The target is a winged helix-turn-helix domain-containing protein from Eubacteriales.

Target sequence: MDSDNGKRLTPSEQALWDTLCDNRGKAVPRGQLLAVVGYPAGINTRTLDVHIQHLRRKMGQEARIETVFRIGYRLAV

Starting antibody Fv, with heavy (HC) and light (LC) chains each numbered sequentially: VH: EVQLVESGGGLVQPGGSLRLSCAASGFDFDDSHMNWVRQAPGKGLEWVGQILTRDPSYTTHYAESVKGRFTISRDDSKNSLYLQMNSLKTEDTAVYYCARMEGQWDPMDYWGQGTTVTVSS VL: DIVMTQTPLSLSVTPGQPASISCKSSQSLVDSYGITYLNWVLQKPGQSPQRLIYEVSNRDSGVPDRFSGSGSGTDFTLKISRVEAEDVGVYYCMQDLRTVTFGQGTKLEIK

Modelled complex:
């Protein structure tokens, strides 16, 4: 079930969250986000989208992680 | 188990309207972009359009052949995708599939079974 | 719209032999971030379509390794190293750079 006050982010989720927070209001491109979770640049994996889905669930709807379609993700201001 | 079940197909006269539904289960529907794709009898696949997720908006895109006549919508509280088809033409006769796009770069990773629309006098 | 052209439109292959399907796009499928939006979809007789390969060469889960995708820019190829009876169906290339278009389909049959 949803856990917007869920206690633990995985290391990948934490790294993504910190990166989105550091760039609040600005789109962070796919390549940068993949690098943050330790994937080599140029490897296409859908794990980024899955990590973002899990992060959205754990942080709750008020966190407002927005899809910037075909670019990346953005934490809204 | 992921399931996508289309419904609402049927026989309709040219100029008529029809509303298709796609019921989703087994995944987080509100985190998935959704597509409609159709296949005319004996023909290939043709994309109809897509609707993105809530954040930042439920943006839609359409194939040129249906722009202005078809409207895609979704109700995340009901795990449902819709296709409103107006001003129907005989060339709209097809099996209509809904297809999930779980990620931004990973299109149409799961497809429903389809519902048949026949536009005929 | 980006036009996708498949060749051949029909293949008849002896079991155990290779097959190759070409797909050409009217425009480059590479975006400014270096991502190539080319996918392959199979529709087996009497079934709904299913995706086989995404982003040129990545096989979906459960797709045998005898299937491989390659290509760049506007020219793409799906290869089946050893065709089996279960491989019959219609193969579509699909681009999703901005809108989505499919190739005409290639029907694969066992000879």
């Amino acid at each position: 079930m949803d856990s917007d006050n869920g206690k633990r982010l995985t290391p990948s989720e934490q790294a993504l969250w910190d990166t989105l927070c550091d760039n609040r209001g600005k789109a962070v491109p796919r390549g940068q986000l993949l690098a943050v979770v330790g994937y080599p640049a140029g490897i296409n994996t859908r794990t980024l989208d899955v990590h973002i889905q899990h992060l959205r669930r754990k942080m709750g709807q008020e966190a407002r992680i927005e899809t910037v379609f075909r670019i990346g993700y953005r934490l809204a201001v | 188990e992921v399931q996508l079940v289309e419904s609402g197909g049927g026989l309709v006269q040219p100029g008529g309207s029809l509303r298709l539904s796609c019921a989703a289960s087994g995944f987080d529907f509100d985190d998935s972009h959704m597509n409609w794709v159709r296949q005319a009898p004996g023909k290939g696949l043709e994309w109809v359009g897509q609707i993105l997720t809530r954040d930042p908006s439920y943006t839609t895109h359409y194939a040129e052949s249906v722009k202005g006549r078809f409207t895609i919508s979704r109700d995340d509280s009901k795990n449902s995708l819709y296709l409103q088809m107006n001003s129907l033409k005989t060339e709209d006769t097809a099996v209509y599939y809904c297809a999930r796009m779980e990620g931004q770069w990973d299109p149409m990773d799961y497809w429903g079974q389809g519902t048949t629309v026949t536009v005929s006098s | 719209d980006i036009v996708m052209t498949q060749t051949p439109l029909s293949l008849s292959v002896t079991p155990g032999q290779p097959a190759s399907i070409s797909c050409k796009s009217s425009q480059s499928l590479v975006d400014s971030y270096g991502i190539t939006y080319l996918n392959w979809v199979l529709q087996k007789p009497g079934q709904s379509p299913q995706r086989l390969i995404y982003e040129v060469s990545n096989r979906d889960s459960g797709v045998p390794d005898r299937f491989s995708g390659s290509g760049s820019g506007t020219d793409f190829t799906l290869k089946i190293s050893r065709v089996e009876a279960e491989d019959v169906g219609v193969y579509y290339c699909m681009q999703d750079l901005r809108t989505v278009t499919f190739g005409q389909g290639t029907k694969l049959e066992i000879k």

Every structure and outcome here is a computed view of the interface, not a laboratory measurement.

## HC D109S

HC D109S was predicted to bind far more loosely than the starting design. This CDR-H3 aspartate had formed a salt bridge with target R46, and with serine the complex could not be modelled confidently. The charge pair probably mattered.

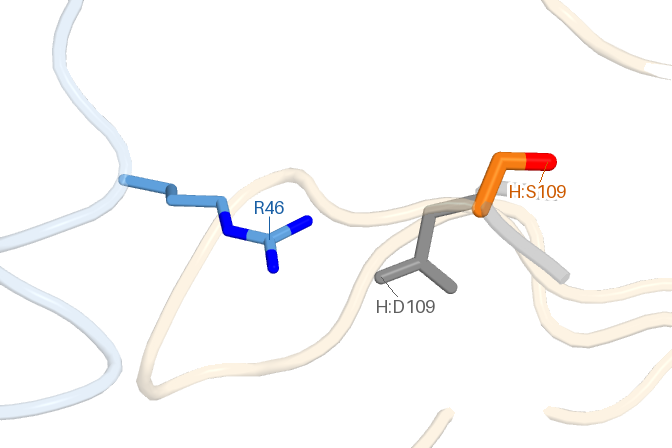
HC D109S overlaid on the earlier pose beside target R46, with the old side chain gray, the new orange and the target blue. Here and below, any dashes link polar atoms that lie close in one sampled model; the description keeps to bonds found in a majority of the models.

## HC E102A

HC E102A greatly boosted predicted binding and became the best design so far. It gave up another CDR-H3 salt bridge to target R46, but LC D60 picked up that arginine and HC R54 reached target Q61. Perhaps the smaller side chain let the binder settle better.

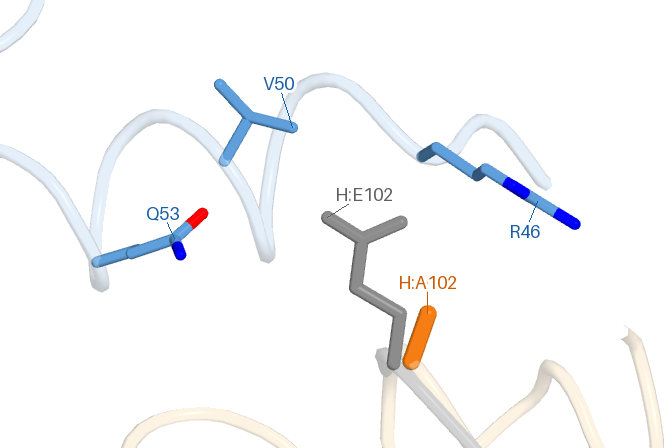
HC E102A with target R46, V50 and Q53.

## HC H33F, HC G103R, LC E55H

With HC H33F, HC G103R and LC E55H, the modelled grip was far looser than before. The CDR-H1 phenylalanine added packing against target F69, but the CDR-H3 arginine pressed against the equally positive target R46, which lost its bridge to HC D106. The CDR-L2 histidine also forfeited a bridge to target R30. Charge mismatch seemed plausible, though no replacement was tested alone.

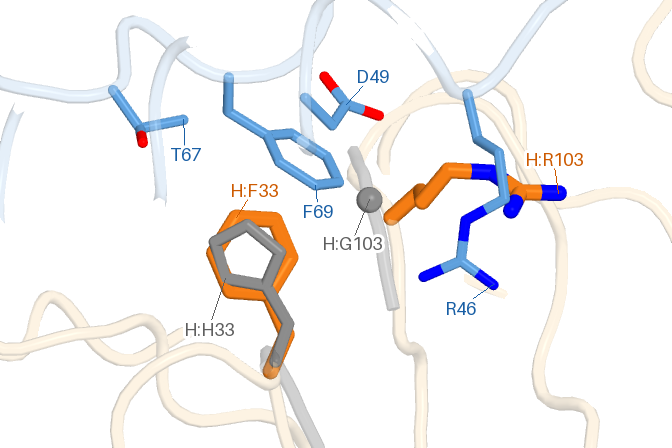
HC G103R and H33F with target R46, D49, T67 and F69.

## HC D28Q

With HC D28Q in place, the binder was predicted to outbind the best design so far, and the replacement was kept. A CDR-H1 salt bridge to target R57 dwindled to a glancing contact, which did not explain the gain.

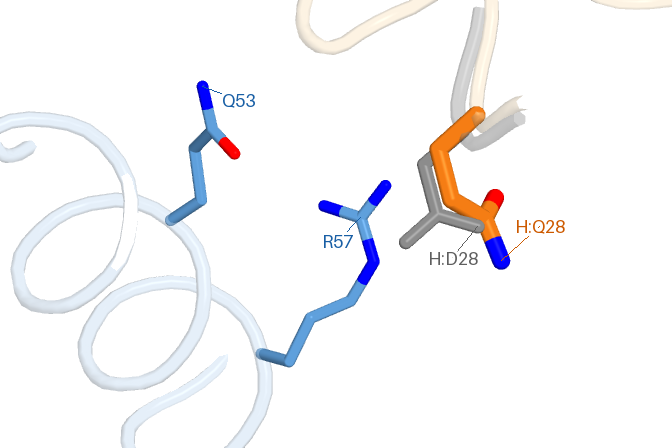
HC D28Q near target Q53 and R57.

## HC D31N, D55Y, W105Y

With HC D31N, D55Y and W105Y, predicted engagement was far worse. HC D31 had paired with target R57, HC D55 in CDR-H2 had lain along target E66 and T67, and HC W105 in CDR-H3 had covered target R30, D49 and R70 through G72. No reliable pose emerged, and any of these replacements could have been responsible.

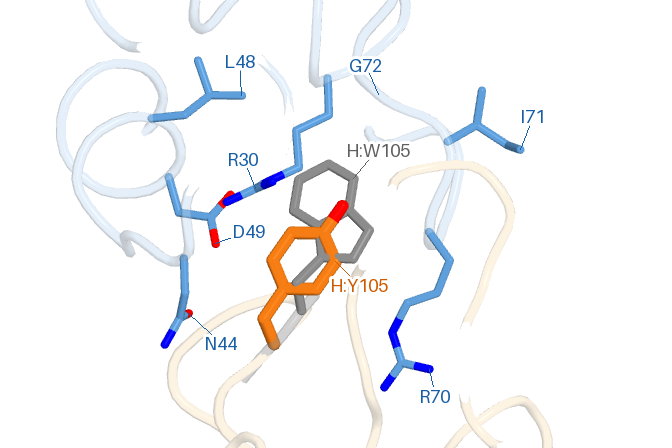
HC W105Y amid target R30, L48, D49, R70 and I71.

## HC Q50D, HC P56Q, LC D60E

The variant with HC Q50D, HC P56Q and LC D60E bound much worse in the prediction. In CDR-H2, position 50 lost its faint contact with target F69, and position 56 stopped resting on target E66. LC E60 in CDR-L2 still paired with target R46, but HC D31 lost its bridge to target R57 and HC L52 its packing on F69. The heavy-chain loops may have shifted.

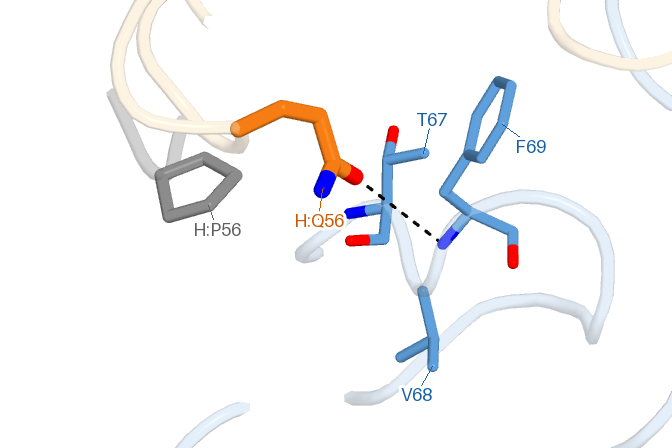
HC P56Q near target T67, V68 and F69, with the old binder overlaid on the new pose.

## HC L52M

HC L52M was computed to be far looser than the best design so far. Methionine still met target F69, but its CDR-H2 neighbours D55 and P56 lost their packing against target E66. Despite new polar contacts from HC D55, branched leucine apparently seated the loop better.

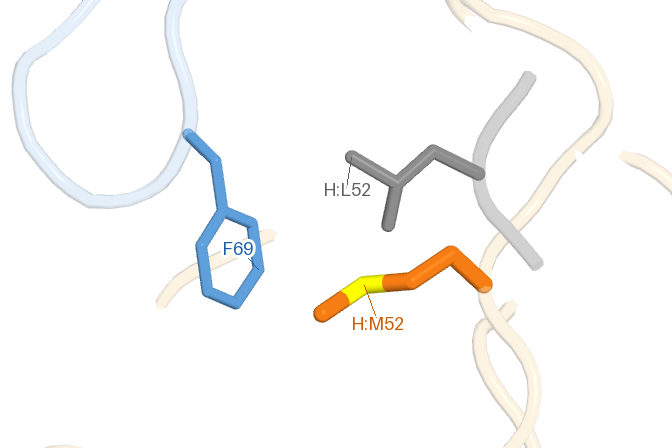
HC L52M beside target F69.

## HC D106E

HC D106E appeared neutral for predicted binding and was not kept. The longer CDR-H3 acid preserved the bridge to target R46 and added packing there. That may have been offset by the loss of contacts between HC W105 and target I71, and between LC E55 and target R30.

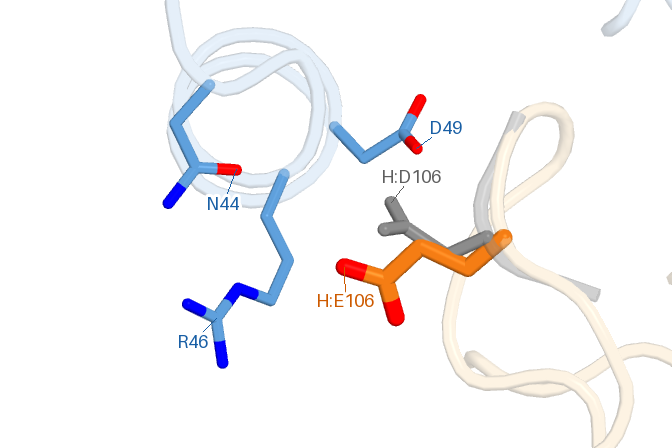
HC D106E with target N44, R46 and D49.

## HC Q104L

The HC Q104L variant's expected grip was far looser than before. This CDR-H3 glutamine had hydrogen-bonded to the backbone of target R70 and G72. A leucine side chain cannot do that, which probably explained why no dependable pose was found.

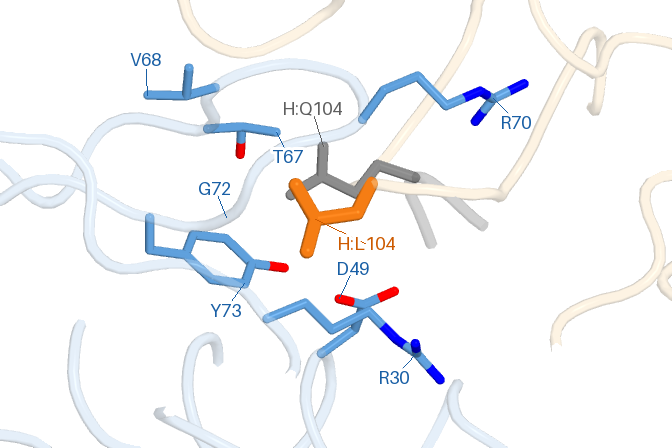
HC Q104L among target D49, T67, R70 and G72.

## HC R54Y

With HC R54Y, the binder was predicted to fall far short of the best design so far. The CDR-H2 arginine had leaned on target Q61, whereas tyrosine found no stable partner. The backbone pairing of HC D55 with target T67 also went, suggesting a disturbance along the loop.

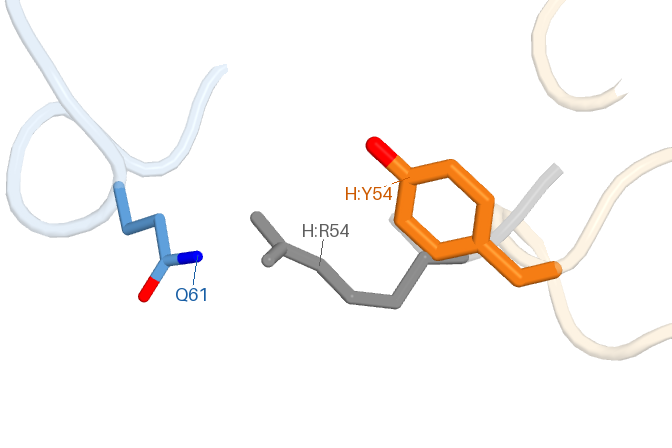
HC R54Y with target Q61.

## LC I35R

With LC I35R, modelled engagement matched the best design so far, which stayed unchanged. In CDR-L1, packing against target R30 gave way to neighbouring positive charges, and LC E55 lost its bridge to R30. New contacts from HC D55 and P56 to target R64 may have compensated.

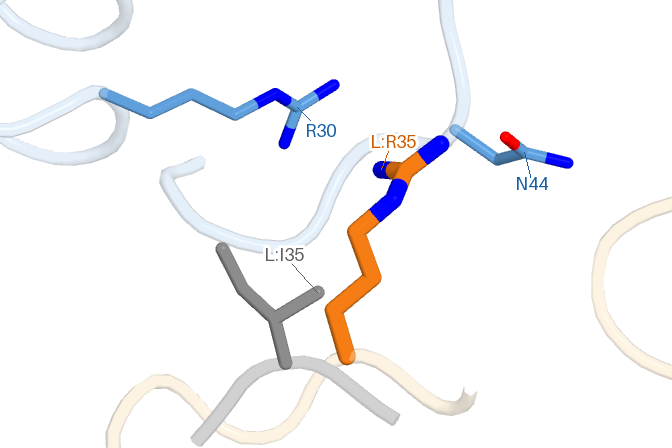
LC I35R near target R30 and N44.

## HC D31G

The HC D31G variant was expected to bind much worse. Glycine left CDR-H1 without the aspartate's packing against target Q53 or its bridge to R57. Unlike the acid at HC 28, this one seemed to earn its place.

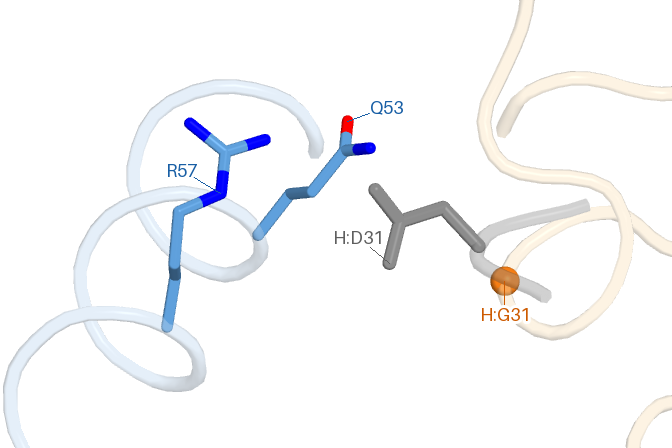
HC D31G with target Q53 and R57.

## HC M101Q, HC D106E, LC I35R

Together, HC M101Q, HC D106E and LC I35R gave tighter predicted binding, and all were carried forward. In CDR-H3, glutamine only grazed target F69, where methionine had packed, while glutamate both bridged to and lay against target R46. LC R35 rested on target R30 despite their like charges. The latter two replacements had each been neutral, but HC M101Q was never tried alone, so the gain could have come from it or from the combination.

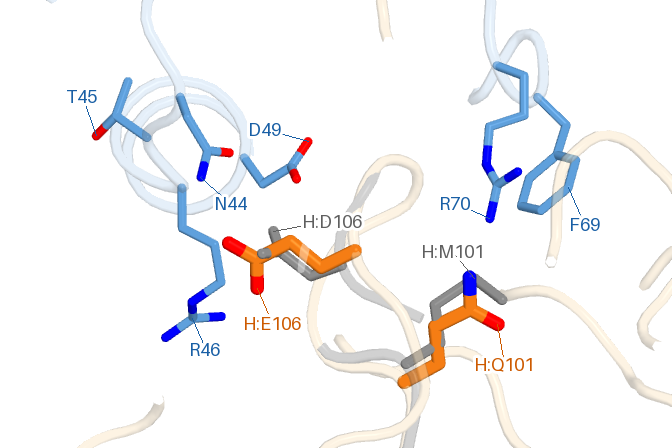
HC D106E and M101Q with target R46, D49, F69 and R70.

## HC T53N

HC T53N severely compromised predicted binding. The CDR-H2 threonine had only brushed target R56 and T67, yet asparagine left no trustworthy pose. Those contacts hardly explained the loss; threonine may have supported the loop's shape.

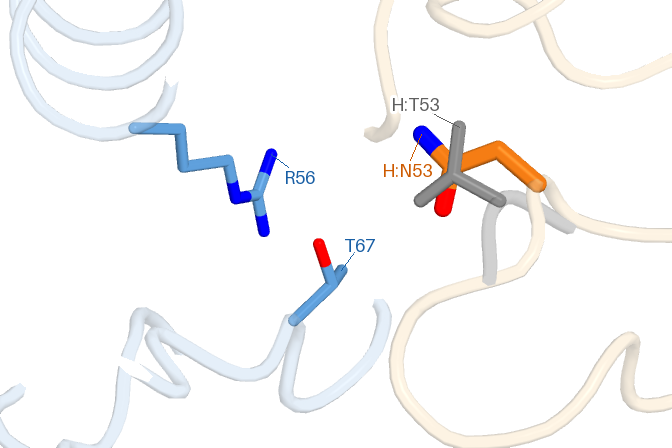
HC T53N near target R56 and T67.

## HC D30W

The HC D30W variant's computed grip was much looser than before. CDR-H1 exchanged a salt bridge with target R57 for packing against R56. This basic stretch of helix apparently suited an acid better than a bulky ring.

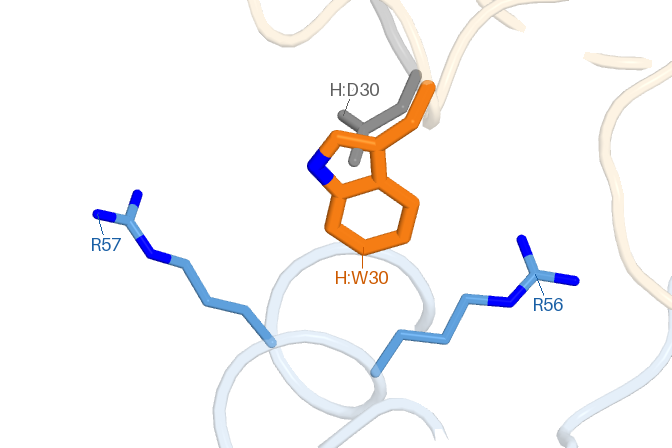
HC D30W beside target R56 and R57.

## HC W105D

With HC W105D, the binder was predicted to greatly underperform the best design so far. The CDR-H3 tryptophan had spanned target R30, L48, D49, R70, G72 and Y73. A small acid presumably could not fill that space, even with arginines nearby, and the binder could not be placed confidently.

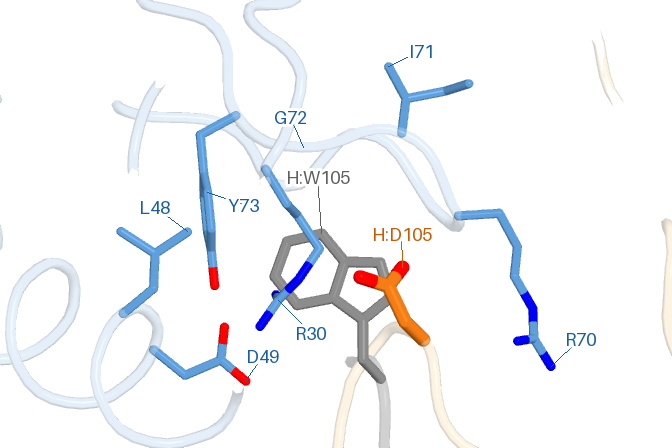
HC W105D among target R30, L48, D49, R70 and Y73.

## LC D96L

With LC D96L, the target was engaged far worse in the model. This CDR-L3 position kept its backbone hydrogen bond to target R70, but packing replaced the salt bridge, and LC Y37 lost its hold on R70. That arginine seemed to need a countercharge.

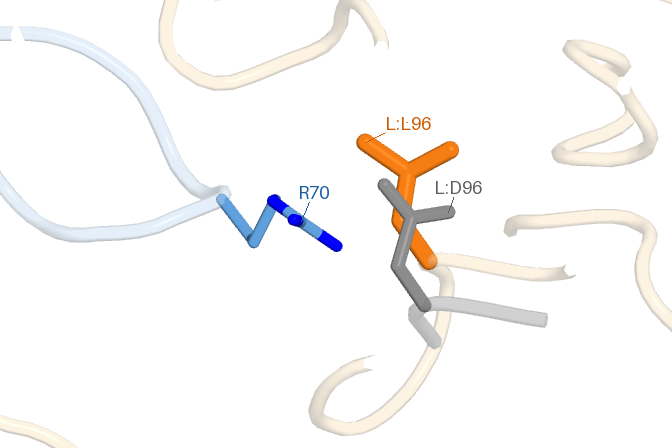
LC D96L with target R70.

## What the predictions favored

The overall best design carried HC D28Q, M101Q, E102A and D106E with LC I35R. It had a confidently modelled interface and was predicted to bind far better than the start.

Final sequences: VH: EVQLVESGGGLVQPGGSLRLSCAASGFQFDDSHMNWVRQAPGKGLEWVGQILTRDPSYTTHYAESVKGRFTISRDDSKNSLYLQMNSLKTEDTAVYYCARQAGQWEPMDYWGQGTTVTVSS VL: DIVMTQTPLSLSVTPGQPASISCKSSQSLVDSYGRTYLNWVLQKPGQSPQRLIYEVSNRDSGVPDRFSGSGSGTDFTLKISRVEAEDVGVYYCMQDLRTVTFGQGTKLEIK

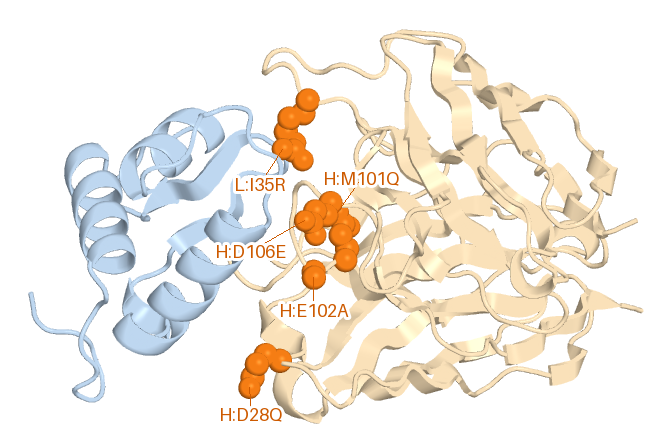
The final complex, with the target pale blue, the binder pale orange and side chains that differ from the start as orange spheres.

At the centre, the predictions favored a glutamine at HC 104 to bond with the backbone of target R70 and G72, and a broad tryptophan at HC 105. Around them, acids suited the target's arginines: HC D30 and D31 for R57, LC D96 for R70, and either acid at HC 106 for R46. HC D109 also looked worth keeping, although its early bridge to target R46 was absent from the final model. Not every acid helped, since alanine did better at HC 102 and glutamine at HC 28.

CDR-H2 fared best unchanged, with HC L52 against target F69, HC T53 retained, HC R54 on target Q61, and HC D55 and P56 along target R64, E66 and T67. The predictions argued against even conservative replacements at HC 52 and 53, against stripping the side chain from HC 31 or putting a small acid at HC 105, and against trading the polar contacts of HC 30, HC 104 or LC 96 for hydrophobic bulk.